# Tuning a helical minibinder against a STAS domain protein

The target is a STAS domain-containing protein from Polyangiaceae: MDALEMQSRIAALEARLAEERQAREALAEELDLLRAVIDEMPVGVMVEDGSGRTRMYNAQMRAIAGEPGARPIFVSDGVSPAPPERDPTRRALAGEVVDNLESLLGATAEGGEGTWISQSSRPLRGADGAVRAAVTVTRDVSEHKDILRELDEAIVASDDEKRALIDRLEAGIDALSTPIIEVWDDVLALPVIGAVDDRRGAEITSRLLDAVVSRGSRHVIIDWTGVDTMDTNSARHLLDLVRAVELVGAECILTGIRPAVAVSLLHLDVRFEHLRLLRSVKYGLRHCFARLGRRAG

The starting design is a minibinder of 83 residues: MLTREELLEIAKRLGEIVEEVDGVDEEKILEYLIKKIQEAIEELLKKKPNISPKERFRRAVDFGKLMWASLDITEEEIKAIFS

Modelled complex:
Amino acid sequence: MDALEMQSRIAALEARLAEERQAREALAEELDLLRAVIDEMPVGVMVEDGSGRTRMYNAQMRAIAGEPGARPIFVSDGVSPAPPERDPTRRALAGEVVDNLESLLGATAEGGEGTWISQSSRPLRGADGAVRAAVTVTRDVSEHKDILRELDEAIVASDDEKRALIDRLEAGIDALSTPIIEVWDDVLALPVIGAVDDRRGAEITSRLLDAVVSRGSRHVIIDWTGVDTMDTNSARHLLDLVRAVELVGAECILTGIRPAVAVSLLHLDVRFEHLRLLRSVKYGLRHCFARLGRRAG
Amino acid sequence: MLTREELLEIAKRLGEIVEEVDGVDEEKILEYLIKKIQEAIEELLKKKPNISPKERFRRAVDFGKLMWASLDITEEEIKAIFS
């Protein structure tokens, strides 16, 4: 091998190393984005592996509960300590799906007020089907509990007082059900949970359009993973929402439509000609990043 | 019931969007989708027997697109569907 051939081989190797370095840096940037998305979620997120190690504990989880283990946990009566087998994370590590488990986080040592929370947990499975970790989502529901207590106290109250309490309860439920998250510059995400009636549909649409316009968002991911069934009213609101988002100039991407929802939509007179349908939020984000990156070229 | 000609056209349209997933090629995915479409349209016609052939074809295509989008991509779920 002469000196010119060796120099050419060294240059080619150096070029490949530079390409691999760039690819590694791009992957690291994508991972940092995913971490930032989780920290900006309006719910507490915690991931614990099978050895008891906390793998994730986002900013909202710290705001609700402080550091892991900092506050005692009581069952739904607010006074009895929660036994360890009730812990939704432990139950999910054993393979159980836990939904909307209400607990009271006890006050800090200074004796302040406790925080009512609702937790949902899911096992995270590896390729072999074995549970490798559990994800737990935590919401502060203290305002909801206060409103329900006030409604109970107002049973003998005037009709006007009862209406006011019902209106506050409905507003509180809507706020808990419709987080709009800026997951990246120009990209919003809206996870939908539960059925969408006319009032929720109007509220979601108004809030999403305000967010799209005020932030200048170019892409909206609407995730339906939390919707198990679809009725005519919810389907109509879905289509109205997509049309509204596109009228203000943003691309709307639907993710997380389950097979049962697809069957429900078959029985409705609903048209999907211009809908961008992707399987999950992961694929929605990849689509958005590819389009944003292509604009630089 | 969907005719042979309708099924072939549905397969053609879905073939334009369906991709290989985790080692399961496009043809196997299309076979699965066509099977699910036939099953779903059969049930639809039991409940709505007066749907025109044009309308049932449109719904079949839309349903196929929805089923494609609803496939989970994890290796375990793919194995459950195509094993």

The site combines a largely hydrophobic target helix, carrying Pro259, Ala262, Val263, Leu265, Leu266 and His267, with the loops on either side. The loop after the helix offers exposed backbone and the charged residues Asp269, Arg271 and Glu273.

The binder lays its third helix across this surface, with Phe63 and Leu66 against the target helix and Arg58 and Arg59 near the charged loop. Its second helix reaches target His267.

Every structure here is predicted, and every outcome is computed from those structures rather than measured. Each mutant is made from, and compared with, the best design so far, called the reference.

## Along the binder's second and third helices

The first mutant combines Lys47→Glu, Lys65→Arg and Leu71→Ile, and it scores above the starting design. Binder Lys65 has no consistent partner, whereas Arg65 hydrogen-bonds to the backbone of target Phe272 and Leu275 and rests against Glu273 and Leu277. Arginine's broad guanidinium group is well suited to bridging backbone carbonyls.

Binder Glu47 also turns a glancing contact with target His267 into a hydrogen bond, while position 71 makes no steady contact before or after. The gain cannot be assigned to one edit, and all three carry forward.

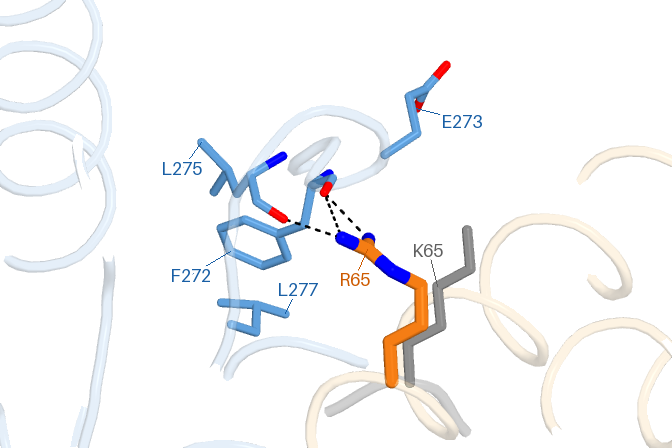
Binder Lys65→Arg beside target Phe272, Glu273, Leu275 and Leu277, with the old side chain in gray, the new one in orange and target residues in blue. Throughout, dashed lines are the polar contacts of just the one model drawn; only those that persist from model to model count as bonds in the text.

Ser70→Lys is predicted to destabilize the complex severely. The binder's small serine fits against target Arg258 and Pro259, and with lysine there the binder can no longer be placed reliably. A long, positive side chain probably crowds this spot and repels the target arginine.

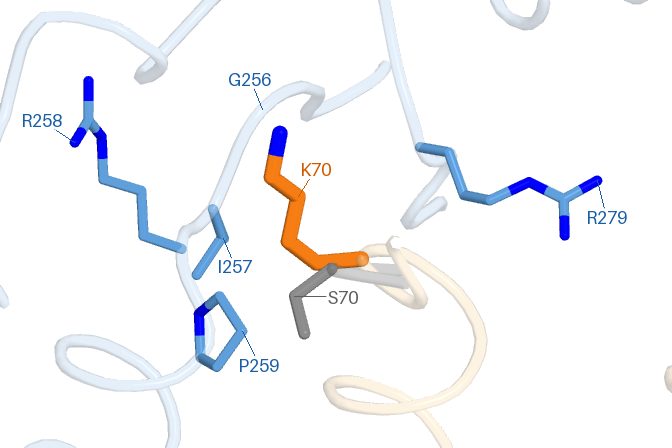
Binder Ser70→Lys with target Gly256, Ile257, Arg258, Pro259 and Arg279.

Leu66→Trp scores about level with the reference. Binder Leu66 sits among target Ile257, Ala262, Leu265, Phe272 and Leu277. Tryptophan keeps Ala262 and Leu265 but exchanges the others for Leu266 and Val270. Nearby, binder Glu55 gains a salt bridge to target Arg271, and binder Asp62 loses its hold on target Phe272. This looks like an even trade, and leucine stays.

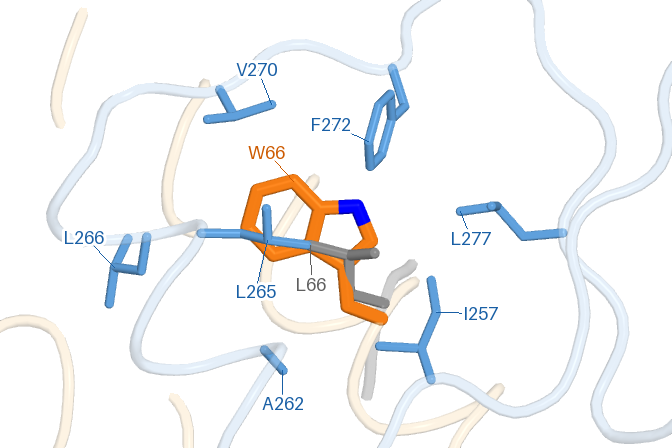
Binder Leu66→Trp among target Ile257, Ala262, Leu265, Leu266, Val270, Phe272 and Leu277.

Together, Leu44→Thr, Phe63→Glu and Trp68→Gln are predicted to diminish binding sharply. In the reference, binder Leu44 touches target Leu266 and His267, binder Phe63 covers target Ala262, Val263 and Leu266, and binder Trp68 leans on target Arg279. The mutant has no dependable bound arrangement. Pressing a charged glutamate onto a nonpolar patch is a likely cost, but all three edits remove hydrophobic surface and any could contribute.

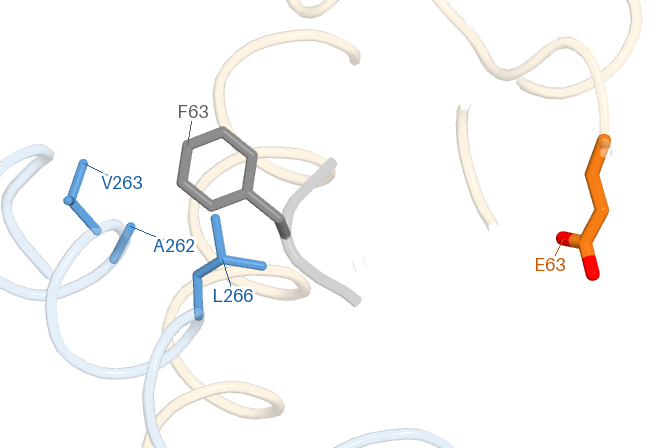
Binder Phe63→Glu, with the mutant laid onto the reference pose, beside target Ala262, Val263 and Leu266.

## Around target Leu266

Ala40→Gly, in the binder's second helix, is predicted to stabilize the complex. Alanine and glycine both only graze target Leu266, so the contacts do not explain the improvement. Gly40 becomes part of the reference.

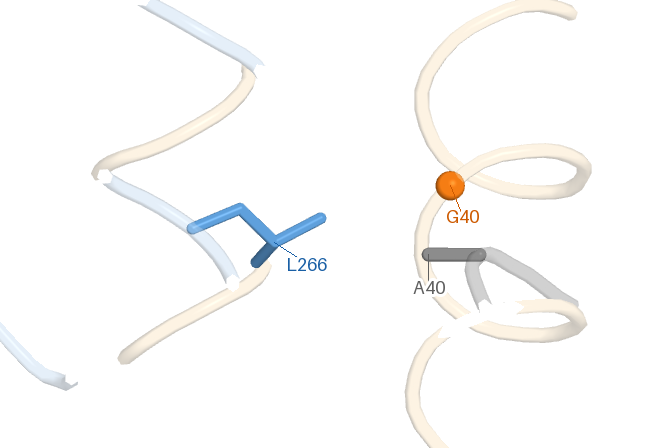
Binder Ala40→Gly next to target Leu266.

Phe63→Met scores far below the reference. The binder's phenylalanine ring lies over target Ala262, Val263 and Leu266, and the methionine mutant finds no convincing position on the target. Methionine is also nonpolar, so hydrophobicity alone seems insufficient. The patch probably needs the broad, rigid face that a ring supplies.

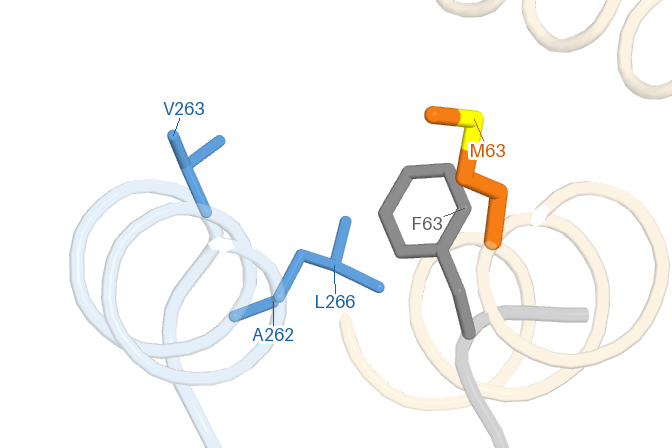
Binder Phe63→Met with target Ala262, Val263 and Leu266.

## The charged loop and its neighbors

Combining Arg58→Tyr, Asp62→Met and Ile73→Asp leaves predicted binding essentially unchanged. Binder Tyr58 gives up arginine's salt bridge to target Asp269, but it lies against Arg271 and Glu273 and hydrogen-bonds to the Phe272 backbone. Binder Met62 still touches target Phe272, without aspartate's backbone hydrogen bond, and Asp73 stays at the fringe of the interface.

Elsewhere, binder Lys48 and Glu55 gain salt bridges to target Asp269 and Arg271 respectively, while binder Arg65 loses part of its grip on the loop. Gains and losses appear to cancel, and none of these edits is kept.

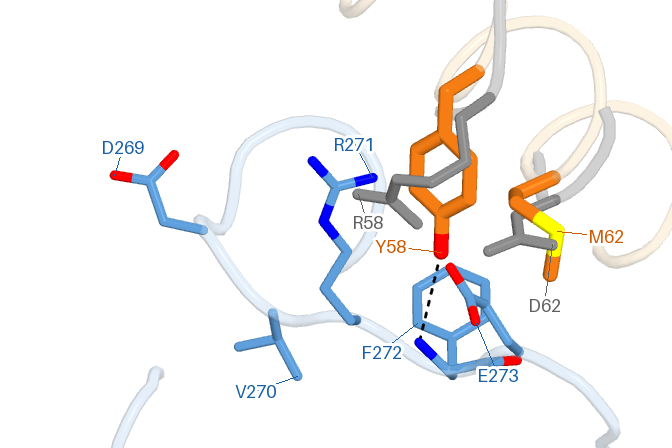
Binder Arg58→Tyr and Asp62→Met along the target loop from Asp269 to Glu273.

Arg59→Pro is predicted to destabilize the complex greatly. Binder Arg59 hydrogen-bonds to the backbone of target Leu266 and forms a salt bridge with Asp269. Proline can do neither, and it tends to disrupt a helix because it has no backbone amide hydrogen. Either effect could explain why no trustworthy pose emerges.

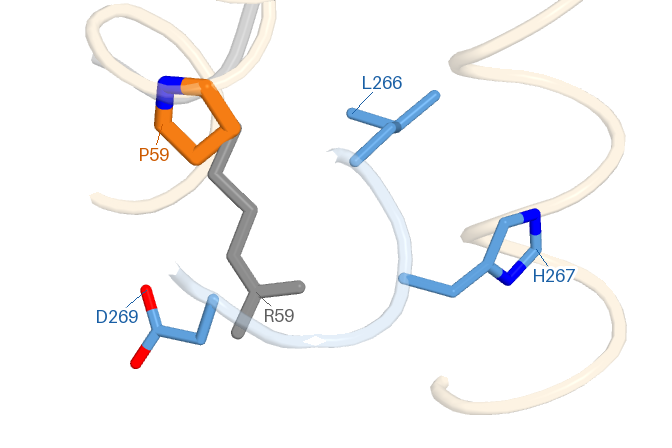
Binder Arg59→Pro, with the mutant laid onto the reference pose, near target Leu266, His267 and Asp269.

A mutant carrying Gly40→Leu, Arg65→Glu and Ile81→Asn scores far below the reference, and its placement is uncertain. Glutamate cannot donate the hydrogen bonds that binder Arg65 makes to the backbone of target Phe272 and Leu275, and it brings negative charge toward Glu273. Binder Leu40 might also crowd target Leu266. Binder Ile81 has no regular target contact, though replacing it could affect the fold. These explanations cannot be separated here.

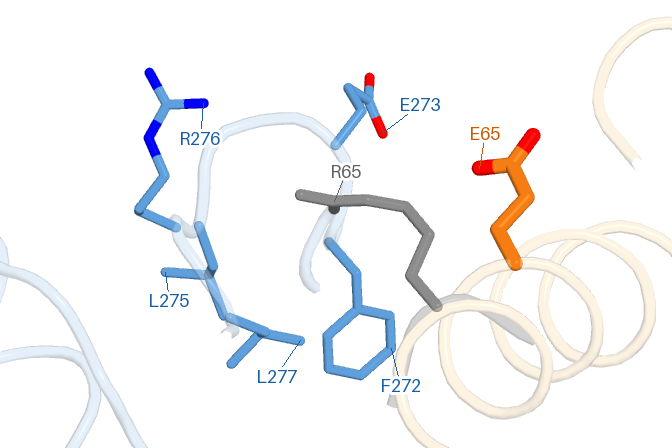
Binder Arg65→Glu with target Phe272, Glu273, Leu275, Arg276 and Leu277.

Glu55→Trp is predicted to diminish binding by a wide margin. Binder Glu55 sits near the like charge of target Asp269, and tryptophan replaces that apparent repulsion with direct packing. Meanwhile, binder Leu66 loses contact with target Ile257. These modest changes do not readily explain so large a drop, but they show that removing an awkward-looking charge pair need not help.

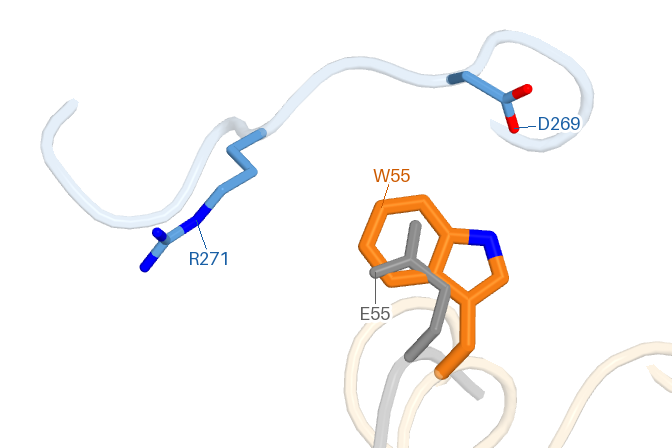
Binder Glu55→Trp near target Asp269 and Arg271.

With Arg59→Lys, Arg65→Lys and Ile71→Glu, the design scores below the reference. Binder Lys59 hydrogen-bonds to the backbone of target Leu266 and Leu268 but lacks the salt bridge to Asp269. Binder Lys65 loses the backbone bonds to target Phe272 and Leu275. Binder Ile71 rests on target Arg279 in the current reference, whereas Glu71 only brushes it.

New links from binder Glu55 to target Arg271 and from the binder's Trp68 backbone to target Arg279 do not make up the difference. Arginine's shape may matter beyond its charge, although the edit at 71 clouds that inference.

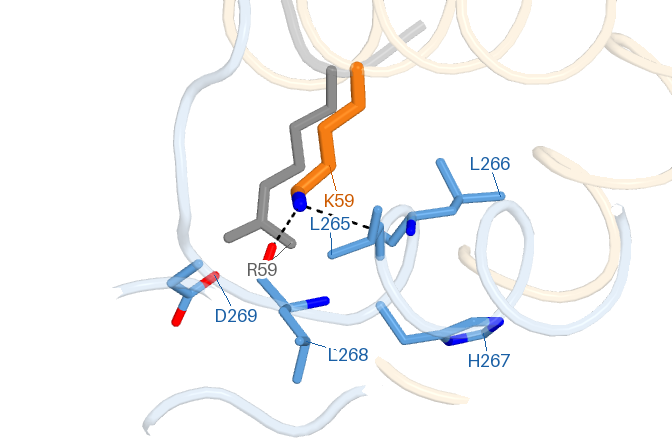
Binder Arg59→Lys beside the target stretch from Leu265 to Asp269.

## The flanks of the site

Leu44→Lys, Glu55→Val and Ala69→Val together are predicted to destabilize the complex heavily. In the reference, binder Leu44 lies against target His267, binder Glu55 is near target Asp269, and binder Ala69 meets target Leu277. The mutant yields no reliable pose to compare. Branched valine may be too bulky at 69 and is less comfortable in a helix, while lysine puts a charge at a packing position, but no single edit can be blamed.

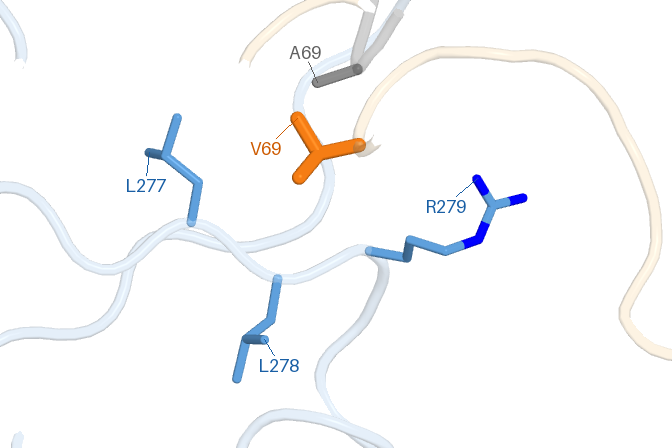
Binder Ala69→Val with target Leu277, Leu278 and Arg279.

Ile73→Tyr is predicted to boost binding strongly. Binder Ile73 only skims target Arg279. Tyrosine settles against target Gly256, Arg258 and Pro259 and hydrogen-bonds to the Gly256 backbone. Next door, binder Asp72 gains packing and a salt bridge with target Arg279.

A long ring with a hydroxyl tip seems to suit this edge, which offers both a surface to cover and backbone to bond with. Tyr73 joins the reference.

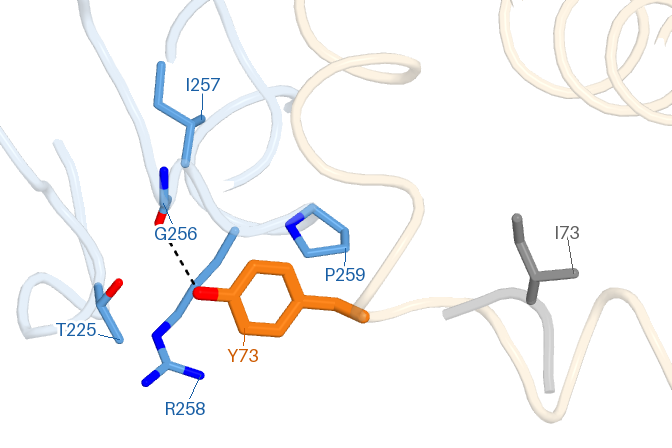
Binder Ile73→Tyr, with the old binder laid onto the new pose, beside target Thr225, Gly256, Ile257, Arg258 and Pro259.

## From target Asp269 to Glu273

Arg58→Ser scores on a par with the new reference. Binder Arg58 forms a salt bridge with target Asp269, hydrogen-bonds to the Val270 backbone and lies against Arg271 and Glu273. Serine retains only a faint touch on Arg271. Relief of the repulsion between the binder and target arginines may offset the losses, or those contacts may simply be worth little. The reference keeps Arg58.

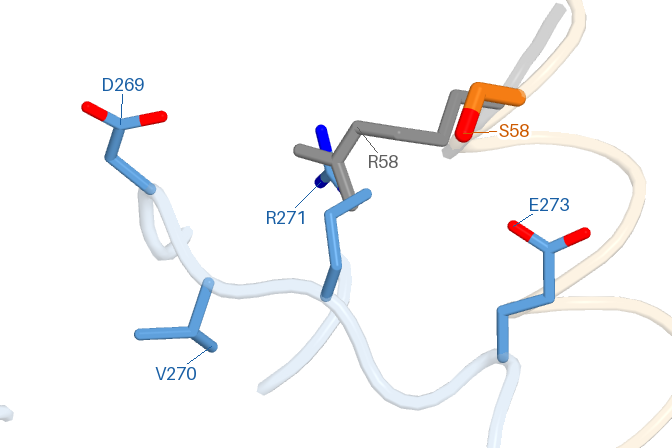
Binder Arg58→Ser with target Asp269, Val270, Arg271 and Glu273.

Arg59→Tyr is predicted to diminish binding drastically. Here binder Arg59 bonds to the backbone of target Leu266 and Leu268 and pairs with Asp269, while the tyrosine mutant has no well-defined docking position. Tyrosine fits a helix far more easily than proline, so this result points to the loss of arginine's own chemistry, or to a poor fit for the ring.

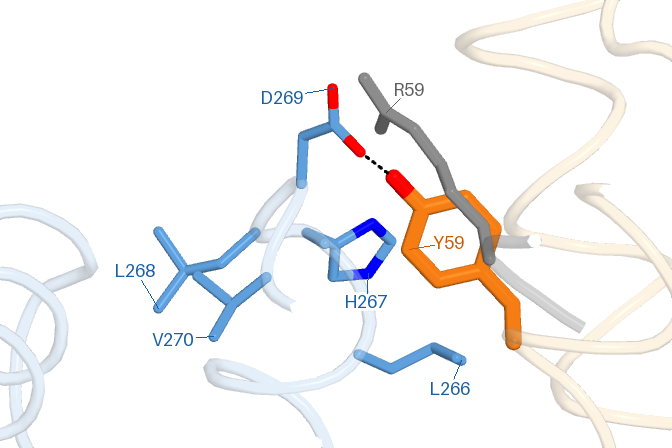
Binder Arg59→Tyr beside the target stretch from Leu266 to Val270.

Asp62→Tyr scores below the reference. Both binder residues lie against target Phe272 and Glu273, but tyrosine bonds to the backbone of Val270 and Phe272 instead of Phe272 and Glu273. Binder Arg58 and Arg59 lose their salt bridges to target Asp269, and binder Lys48 loses its bond to the target His267 backbone.

The larger ring seems to unsettle this polar network. New contacts from binder Glu55 to target Arg271 and from binder Arg59 to target Leu266 do not compensate, and Asp62 stays.

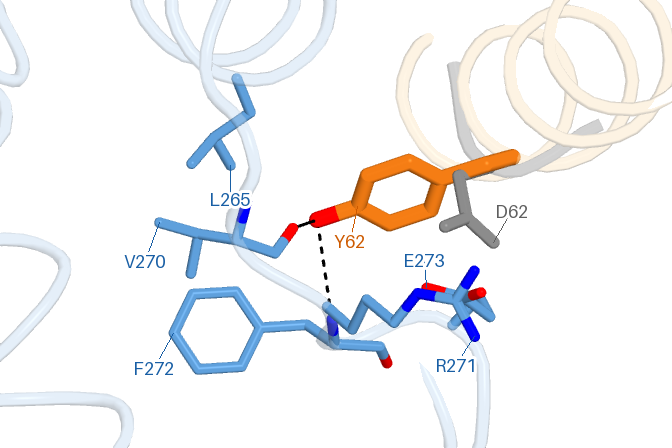
Binder Asp62→Tyr with target Leu265, Val270, Arg271, Phe272 and Glu273.

## The whole interface

The best design is the Ile73→Tyr mutant, which also carries Ala40→Gly, Lys47→Glu, Lys65→Arg and Leu71→Ile. It scores far above the starting design, and its interface is predicted with confidence.

Its sequence is: MLTREELLEIAKRLGEIVEEVDGVDEEKILEYLIKKIQEGIEELLKEKPNISPKERFRRAVDFGRLMWASIDYTEEEIKAIFS

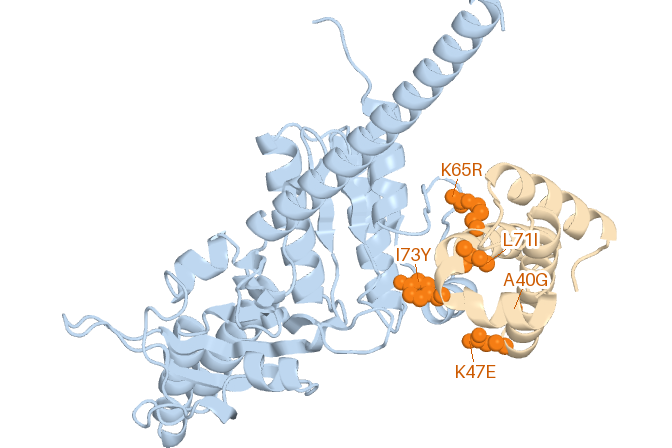
The final complex, with the target in pale blue, the binder in pale orange and the side chains that differ from the start as orange spheres.

The predictions favor a binder with a hydrophobic center and hydrogen bonds to the target's backbone on either side. The center is Phe63, covering target Ala262, Val263 and Leu266, supported by a large nonpolar residue at 66, where leucine and tryptophan fare alike. On one side, binder Arg59 engages backbone and target Asp269. On the other, binder Tyr73 reaches target Gly256, Arg258 and Pro259.

Binder Arg65 also looks favorable along the charged loop, though it is tested only alongside other edits, as are Glu47 and Ile71. Glycine is preferred to alanine at 40 for unclear reasons. Position 58 is tolerant despite its contacts.

The predictions argue against methionine at binder position 63, proline or tyrosine at 59, lysine in place of the small Ser70, tryptophan at 55 and tyrosine at 62. With less certainty, because the edits come in groups, they also favor keeping 44 hydrophobic, keeping 69 small, and keeping negative charge away from 63 and 65.